The target is bacterial dihydrofolate reductase.

Target sequence: MKRYKAIAAMAENRVIGNNGDIPWHLPEDFQWFKQTTMGGILVMGRKTYDSIGRPLPGRDTFVFSRTPREIKGVHSFTDLEMLEHFKTDKTIWIAGGAEIYRQLLPHCSDLYLTRVHRSCEGDALFPPFEDSFKFHETVLTTTDFSVEHWTNQIL

Starting minibinder: DLLDEALAENPELSDDQREILREAYIIADSRGGLRYGIKYYKEAVEDEEMAELVKAFLERVDKYWEENQ

Nothing here was measured: every structure and every effect on binding is a computed prediction.

## Variant 1: R31F

The starting design served as the first baseline. Its loop residue Arg31, which lay against the target's Ile22, Phe30 and Phe33, was replaced with phenylalanine. Predicted affinity fell.

The ring kept Ile22 and Phe33 and reached Thr48 and Ile52, but left Phe30. The binder's Asp29 also lost its salt bridge to the target's Arg59, so the new packing may have come at the expense of a neighbor's fit.

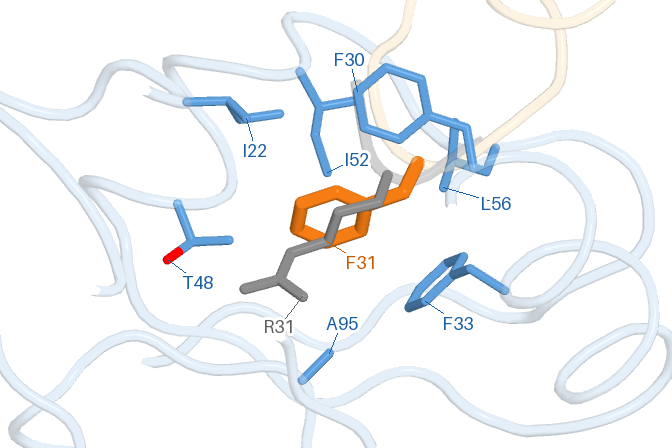
R31F, with the old side chain in gray, the new one in orange, and target residues including Ile22, Phe30, Phe33, Thr48 and Ile52 in blue. Here and below, any dashes link polar atoms that lie close in one sampled model; the text follows the consensus of the predictions, so the two can differ.

## Variant 2: R31Q+W65Y

Arg31 became glutamine, and Trp65, which rested on the target's Pro57 from the binder's fourth helix, became tyrosine. The pair was predicted to bind far worse.

The complex could not be modelled reliably. A smaller ring might cover the proline less well, but either change could have been responsible.

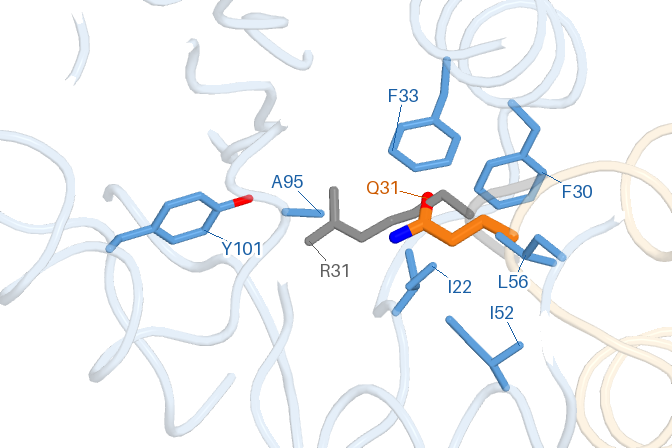
R31Q among target residues including Ile22, Phe30 and Phe33.

## Variant 3: I27M+D62N

Ile27, in the binder's second helix, leaned on the target's Phe30, while Asp62, in the fourth, formed a salt bridge with the target's Arg54. Changing them to methionine and asparagine was expected to reduce affinity.

Met27 still met Phe30, but the neutral Asn62 only grazed Arg54. The binder gained a hydrogen bond from the Ala28 backbone to Arg54 and a salt bridge from Arg35 to the target's Asp21. Losing the charge at position 62 plausibly outweighed these gains, though the methionine may also have cost something.

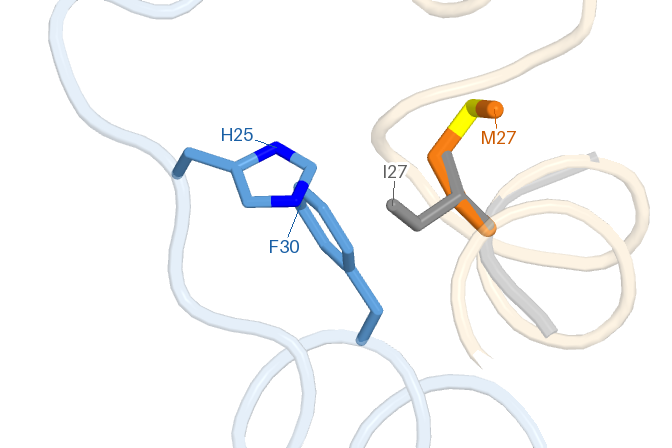
I27M beside the target's His25 and Phe30.

## Variant 4: E23D

Glu23, in the binder's second helix, hydrogen-bonded to the target's His25 and lay against Pro27. With aspartate in its place, the design was predicted to bind worse.

Asp23 kept the proline contact but not the hydrogen bond. It has the same charge on a side chain one carbon shorter, so reach probably mattered.

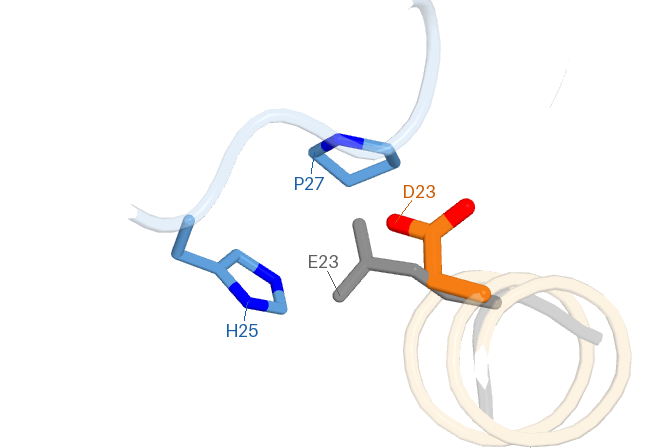
E23D with the target's His25 and Pro27.

## Variant 5: E23P

The same glutamate, with its contacts to the target's His25 and Pro27, was changed to proline. Predicted affinity fell sharply.

No dependable binding arrangement emerged. Proline cannot replace the side-chain hydrogen bond, and it lacks the backbone NH that a helix relies on, so it may have distorted the binder as well.

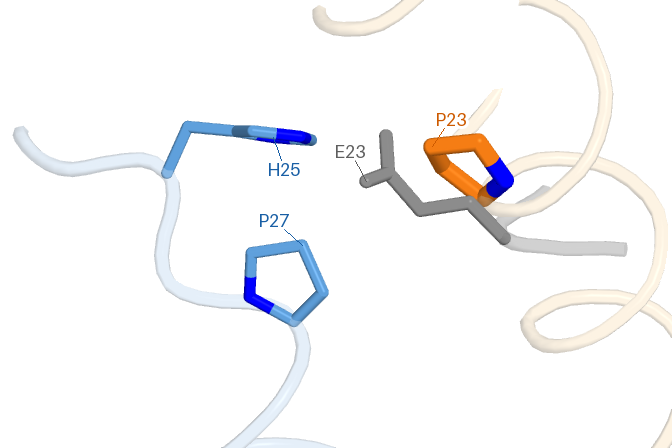
E23P laid onto the earlier design's pose, beside the target's His25 and Pro27.

## Variant 6: G33I

Gly33, in the binder's loop, only brushed the target's Ile52. Isoleucine here was predicted to diminish binding greatly.

The binder's placement became uncertain. Glycine fits tight spaces and allows backbone angles that a branched residue resists, and the loop may have needed either property.

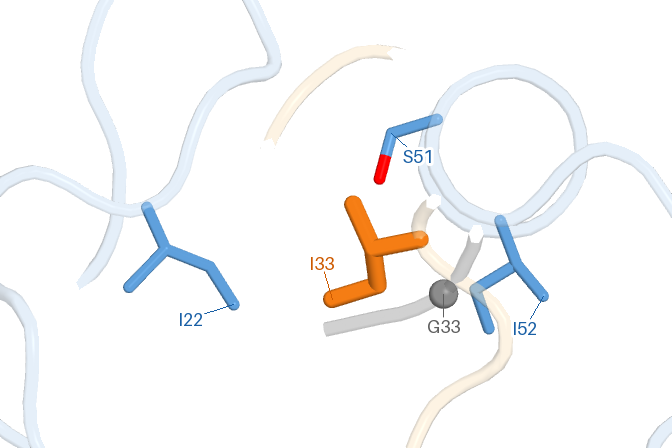
G33I near the target's Ile22, Ser51 and Ile52.

## Variant 7: R35K+E66D

Arg35, in the binder's third helix, hydrogen-bonded to the backbone of the target's Asp50 and lay against Ser51. Glu66, in the fourth helix, made only glancing contact with the target's Arg54 and Lys72. Changing them to lysine and aspartate was expected to enhance affinity, and this variant became the baseline.

Lys35 kept the hydrogen bond and settled against the target's Ile52 and Gly53, while Asp66 formed a salt bridge with Arg54. The shorter acid apparently placed its charge better, although the gain cannot be assigned to either change alone.

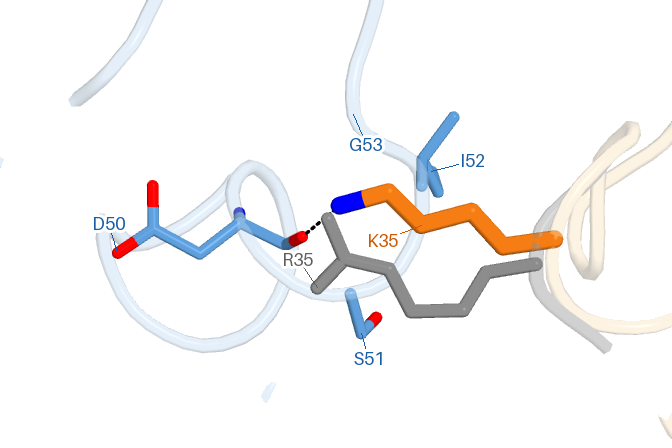
R35K alongside the target's Asp50, Ser51, Ile52 and Gly53.

## Variant 8: K35Y

The newly introduced Lys35, bonded to the target's Asp50 backbone and touching Ile52 and Gly53, was exchanged for tyrosine. Predicted affinity dropped.

Tyr35 retained only the Gly53 contact, and the salt bridge between the binder's Asp29 and the target's Arg59 disappeared. A rigid ring probably could not present a donor to the backbone carbonyl as a flexible lysine could.

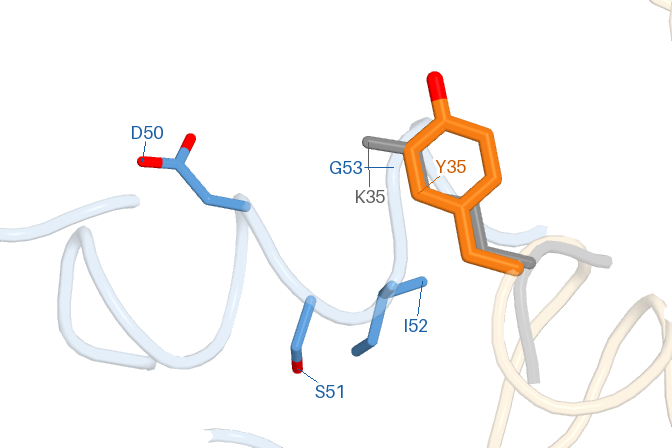
K35Y beside the target's Asp50 to Gly53.

## Variant 9: K35E+W65F

Lys35, the partner of the target's Asp50 backbone, became glutamate. Trp65, which in this baseline lay against both Arg54 and Pro57 of the target, became phenylalanine. Together they were expected to reduce affinity severely.

Phe65 kept both partners, and the binder's Tyr36 gained packing against the target's His25, but Glu35 hardly reached Asp50 or Ser51. A carboxylate cannot donate a hydrogen bond to a carbonyl and may be repelled by Asp50. That made glutamate the likelier cause, without clearing the smaller ring.

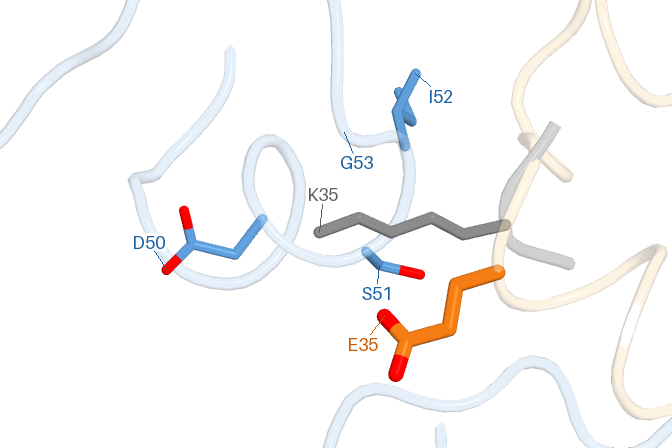
K35E next to the target's Asp50, Ser51, Ile52 and Gly53.

## Variant 10: R31K

In this baseline, the binder's Arg31 rested against the target's Phe33. Lysine preserved its charge, and the variant was predicted to bind much worse.

Lys31 still touched Phe33, but the binder's Asp29 lost its salt bridge to the target's Arg59. Lysine's concentrated charge may suit these largely nonpolar surroundings less than arginine's spread-out one. Positive charge alone was evidently not enough.

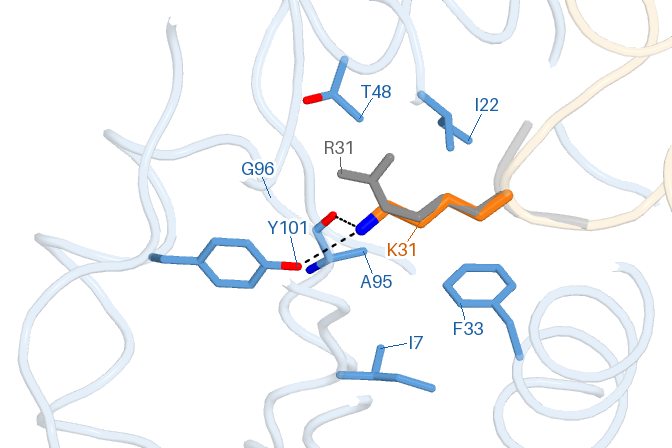
R31K among target residues including Ile7, Ile22, Phe33 and Tyr101.

## Variant 11: R31N+L34I

Arg31, against the target's Phe33, was changed to asparagine. Leu34, in the binder's third helix and by now only skimming the target's Arg54, was changed to isoleucine. Predicted affinity rose, and both changes entered the baseline.

Asn31 kept the Phe33 contact, and Ile34 lightly touched the target's Ile52 and Arg54. These contacts do little to explain the gain. A small, neutral residue at position 31 might be easier to bury, but neither change was tested alone.

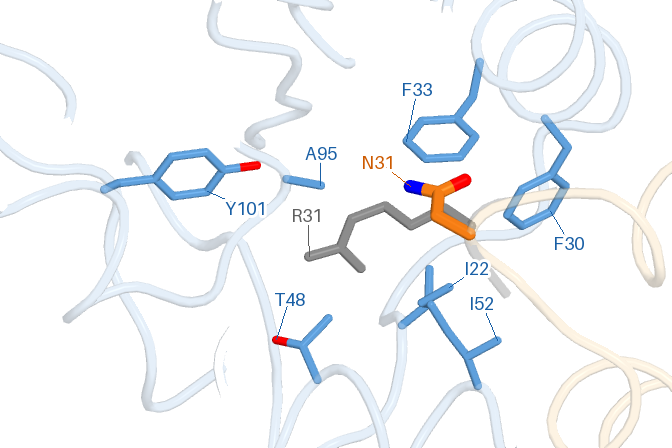
R31N with target residues including Ile22, Phe30, Phe33 and Ile52.

## Variant 12: K35F

The binder's Lys35 still hydrogen-bonded to the target's Asp50 backbone and touched Gly53. Substituting phenylalanine was predicted to diminish binding.

The ring stayed against Gly53 but had no donor for the carbonyl. As with tyrosine, this suggested that packing here could not make up for the hydrogen bond.

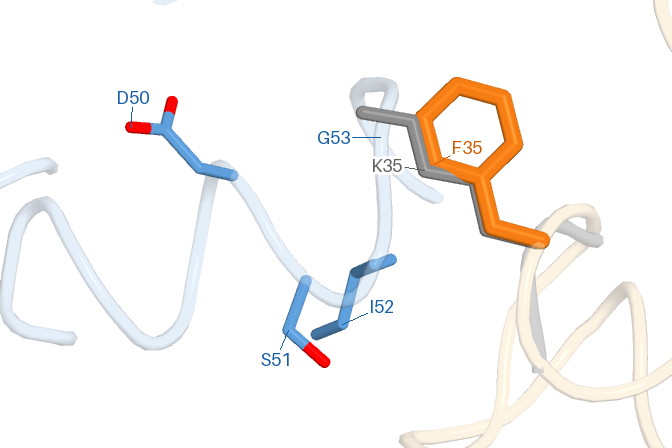
K35F beside the target's Asp50 to Gly53.

## Variant 13: Y36H+Q69G

Tyr36, in the binder's third helix, nestled against the target's Ile22 and Phe30 and hydrogen-bonded to His25 and the Trp24 backbone. The terminal Gln69 had only faint contact with the target's Arg54 and Pro57. With histidine and glycine in their places, predicted affinity fell steeply.

The modelling gave no trustworthy complex. Histidine is shorter and more polar than tyrosine and would struggle to supply the same packing and hydrogen bonds. It was the more probable cause, though the glycine's effect was not separated.

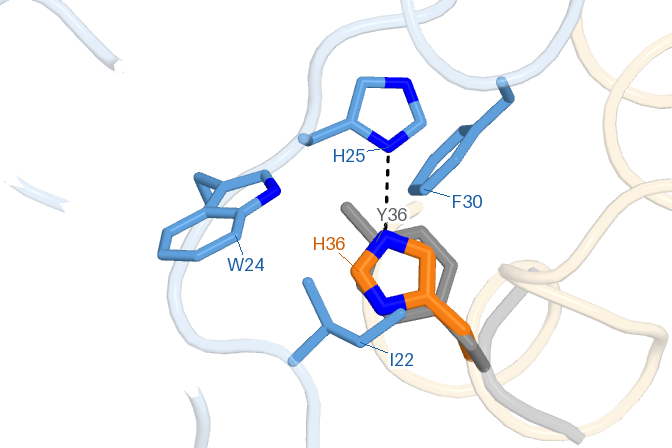
Y36H with the target's Ile22, Trp24, His25 and Phe30.

## Variant 14: W65D

The binder's Trp65, lying against the target's Arg54 and Pro57, was replaced with aspartate. This was expected to reduce affinity by a large margin.

No convincing bound structure was obtained. Although an acid might pair with Arg54, aspartate lacks the broad, flat face that stacks well on proline and arginine. Losing that surface probably did the damage.

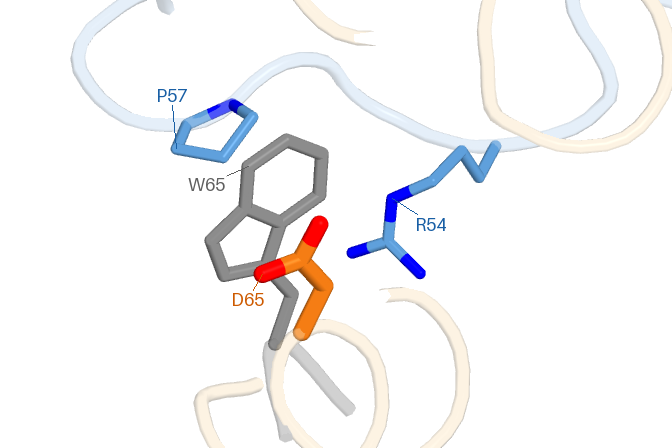
W65D laid onto the earlier design's pose, near the target's Arg54 and Pro57.

## Variant 15: G37A

Gly37, in the binder's third helix, had no consistent contact with the target. Alanine in its place was predicted to boost binding, and the change was carried into the baseline.

Ala37 made no lasting contact either, so the benefit was presumably indirect. Alanine favors helices much more than glycine does and may have steadied the segment carrying Lys35 and Tyr36.

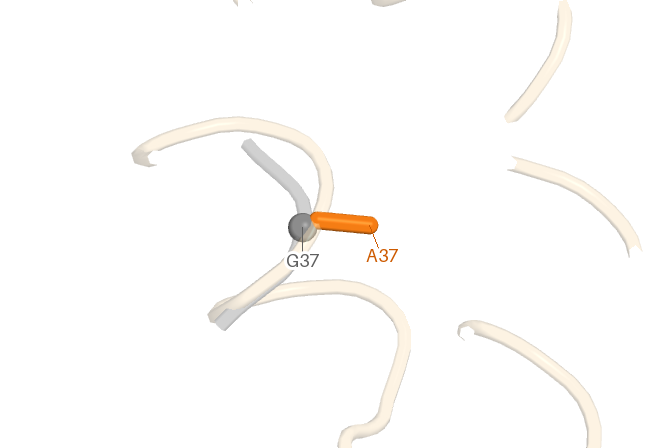
G37A, with no target residue close enough to be drawn.

## Variant 16: N31Y+G33M

In the binder's loop, Asn31 touched the target's Phe33, and Gly33 just grazed Ile52. With tyrosine and methionine at these positions, the design was predicted to bind far worse.

The binding mode was left unresolved. Both changes added bulk where phenylalanine and isoleucine, respectively, had already fared poorly, so either could have crowded or reshaped the loop.

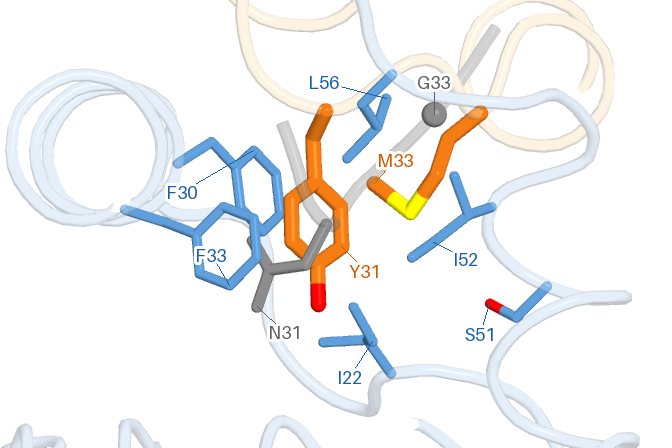
N31Y+G33M among target residues including Ile22, Phe30, Phe33 and Ile52.

## Variant 17: A28Y+Y41F

Ala28, in the binder's second helix, made slight contact with the target's Leu56, and Tyr41, in the third, rested on the target's His25. They became tyrosine and phenylalanine. Predicted affinity declined greatly.

The binder could not be positioned with any certainty. A large ring in an alanine's space seemed more disruptive than removing a hydroxyl, but the two changes were not tried separately.

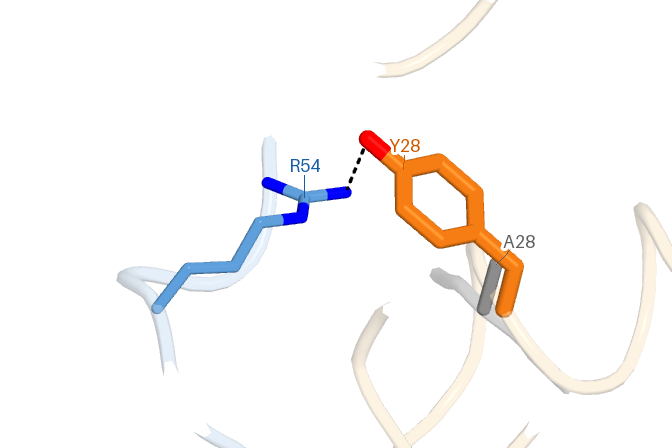
A28Y near the target's Arg54.

## The resulting design

The best design carried R31N+L34I+R35K+G37A+E66D. It was predicted to bind far better than the starting design, and its interface was modelled with confidence.

Final sequence: DLLDEALAENPELSDDQREILREAYIIADSNGGIKYAIKYYKEAVEDEEMAELVKAFLERVDKYWDENQ

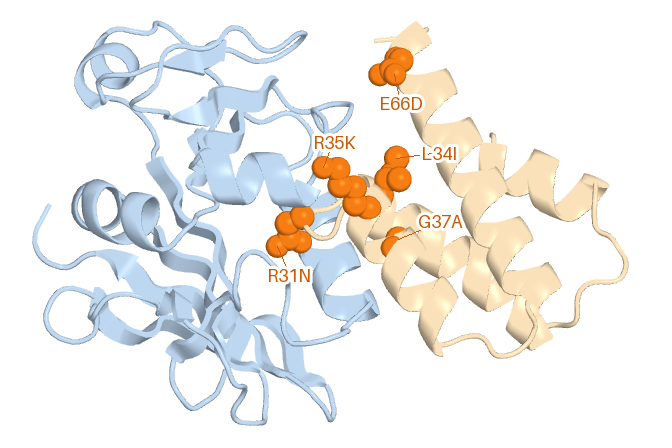
The whole final complex, with the target in pale blue, the binder in pale orange and the side chains that differ from the start as orange spheres.

## What the predictions favor

Around the target's Ile22, His25 and Phe30, the modelled interface rested on nonpolar and aromatic side chains. The binder's Tyr36 touched all of these and hydrogen-bonded to His25 and the Trp24 backbone. Ile26, Ile27 and Ser30 of the binder also met Phe30, while Tyr40 and Tyr41 lay against His25. Glutamate was preferred at binder position 23, beside the target's Pro27, although its hydrogen bond to His25 was absent from the final model.

The target's basic residues were matched by acids: the binder's Asp29 paired with Lys34 and Arg59, and its Asp62 and Asp66 with Arg54. The predictions favored a large aromatic at binder position 65, against Arg54 and Pro57, and every variant that replaced this tryptophan fared much worse. Position 35 appeared to need a flexible, positively charged donor such as lysine for the target's Asp50 backbone.

Within the binder, the predictions favored glycine at loop position 33, alanine at helical position 37, and asparagine at 31 together with isoleucine at 34. They argued against rings or lysine at 31, rings or an acid at 35, bulk at 33 and probably 28, proline at 23, and changes that cost Asp29 its salt bridge to the target's Arg59.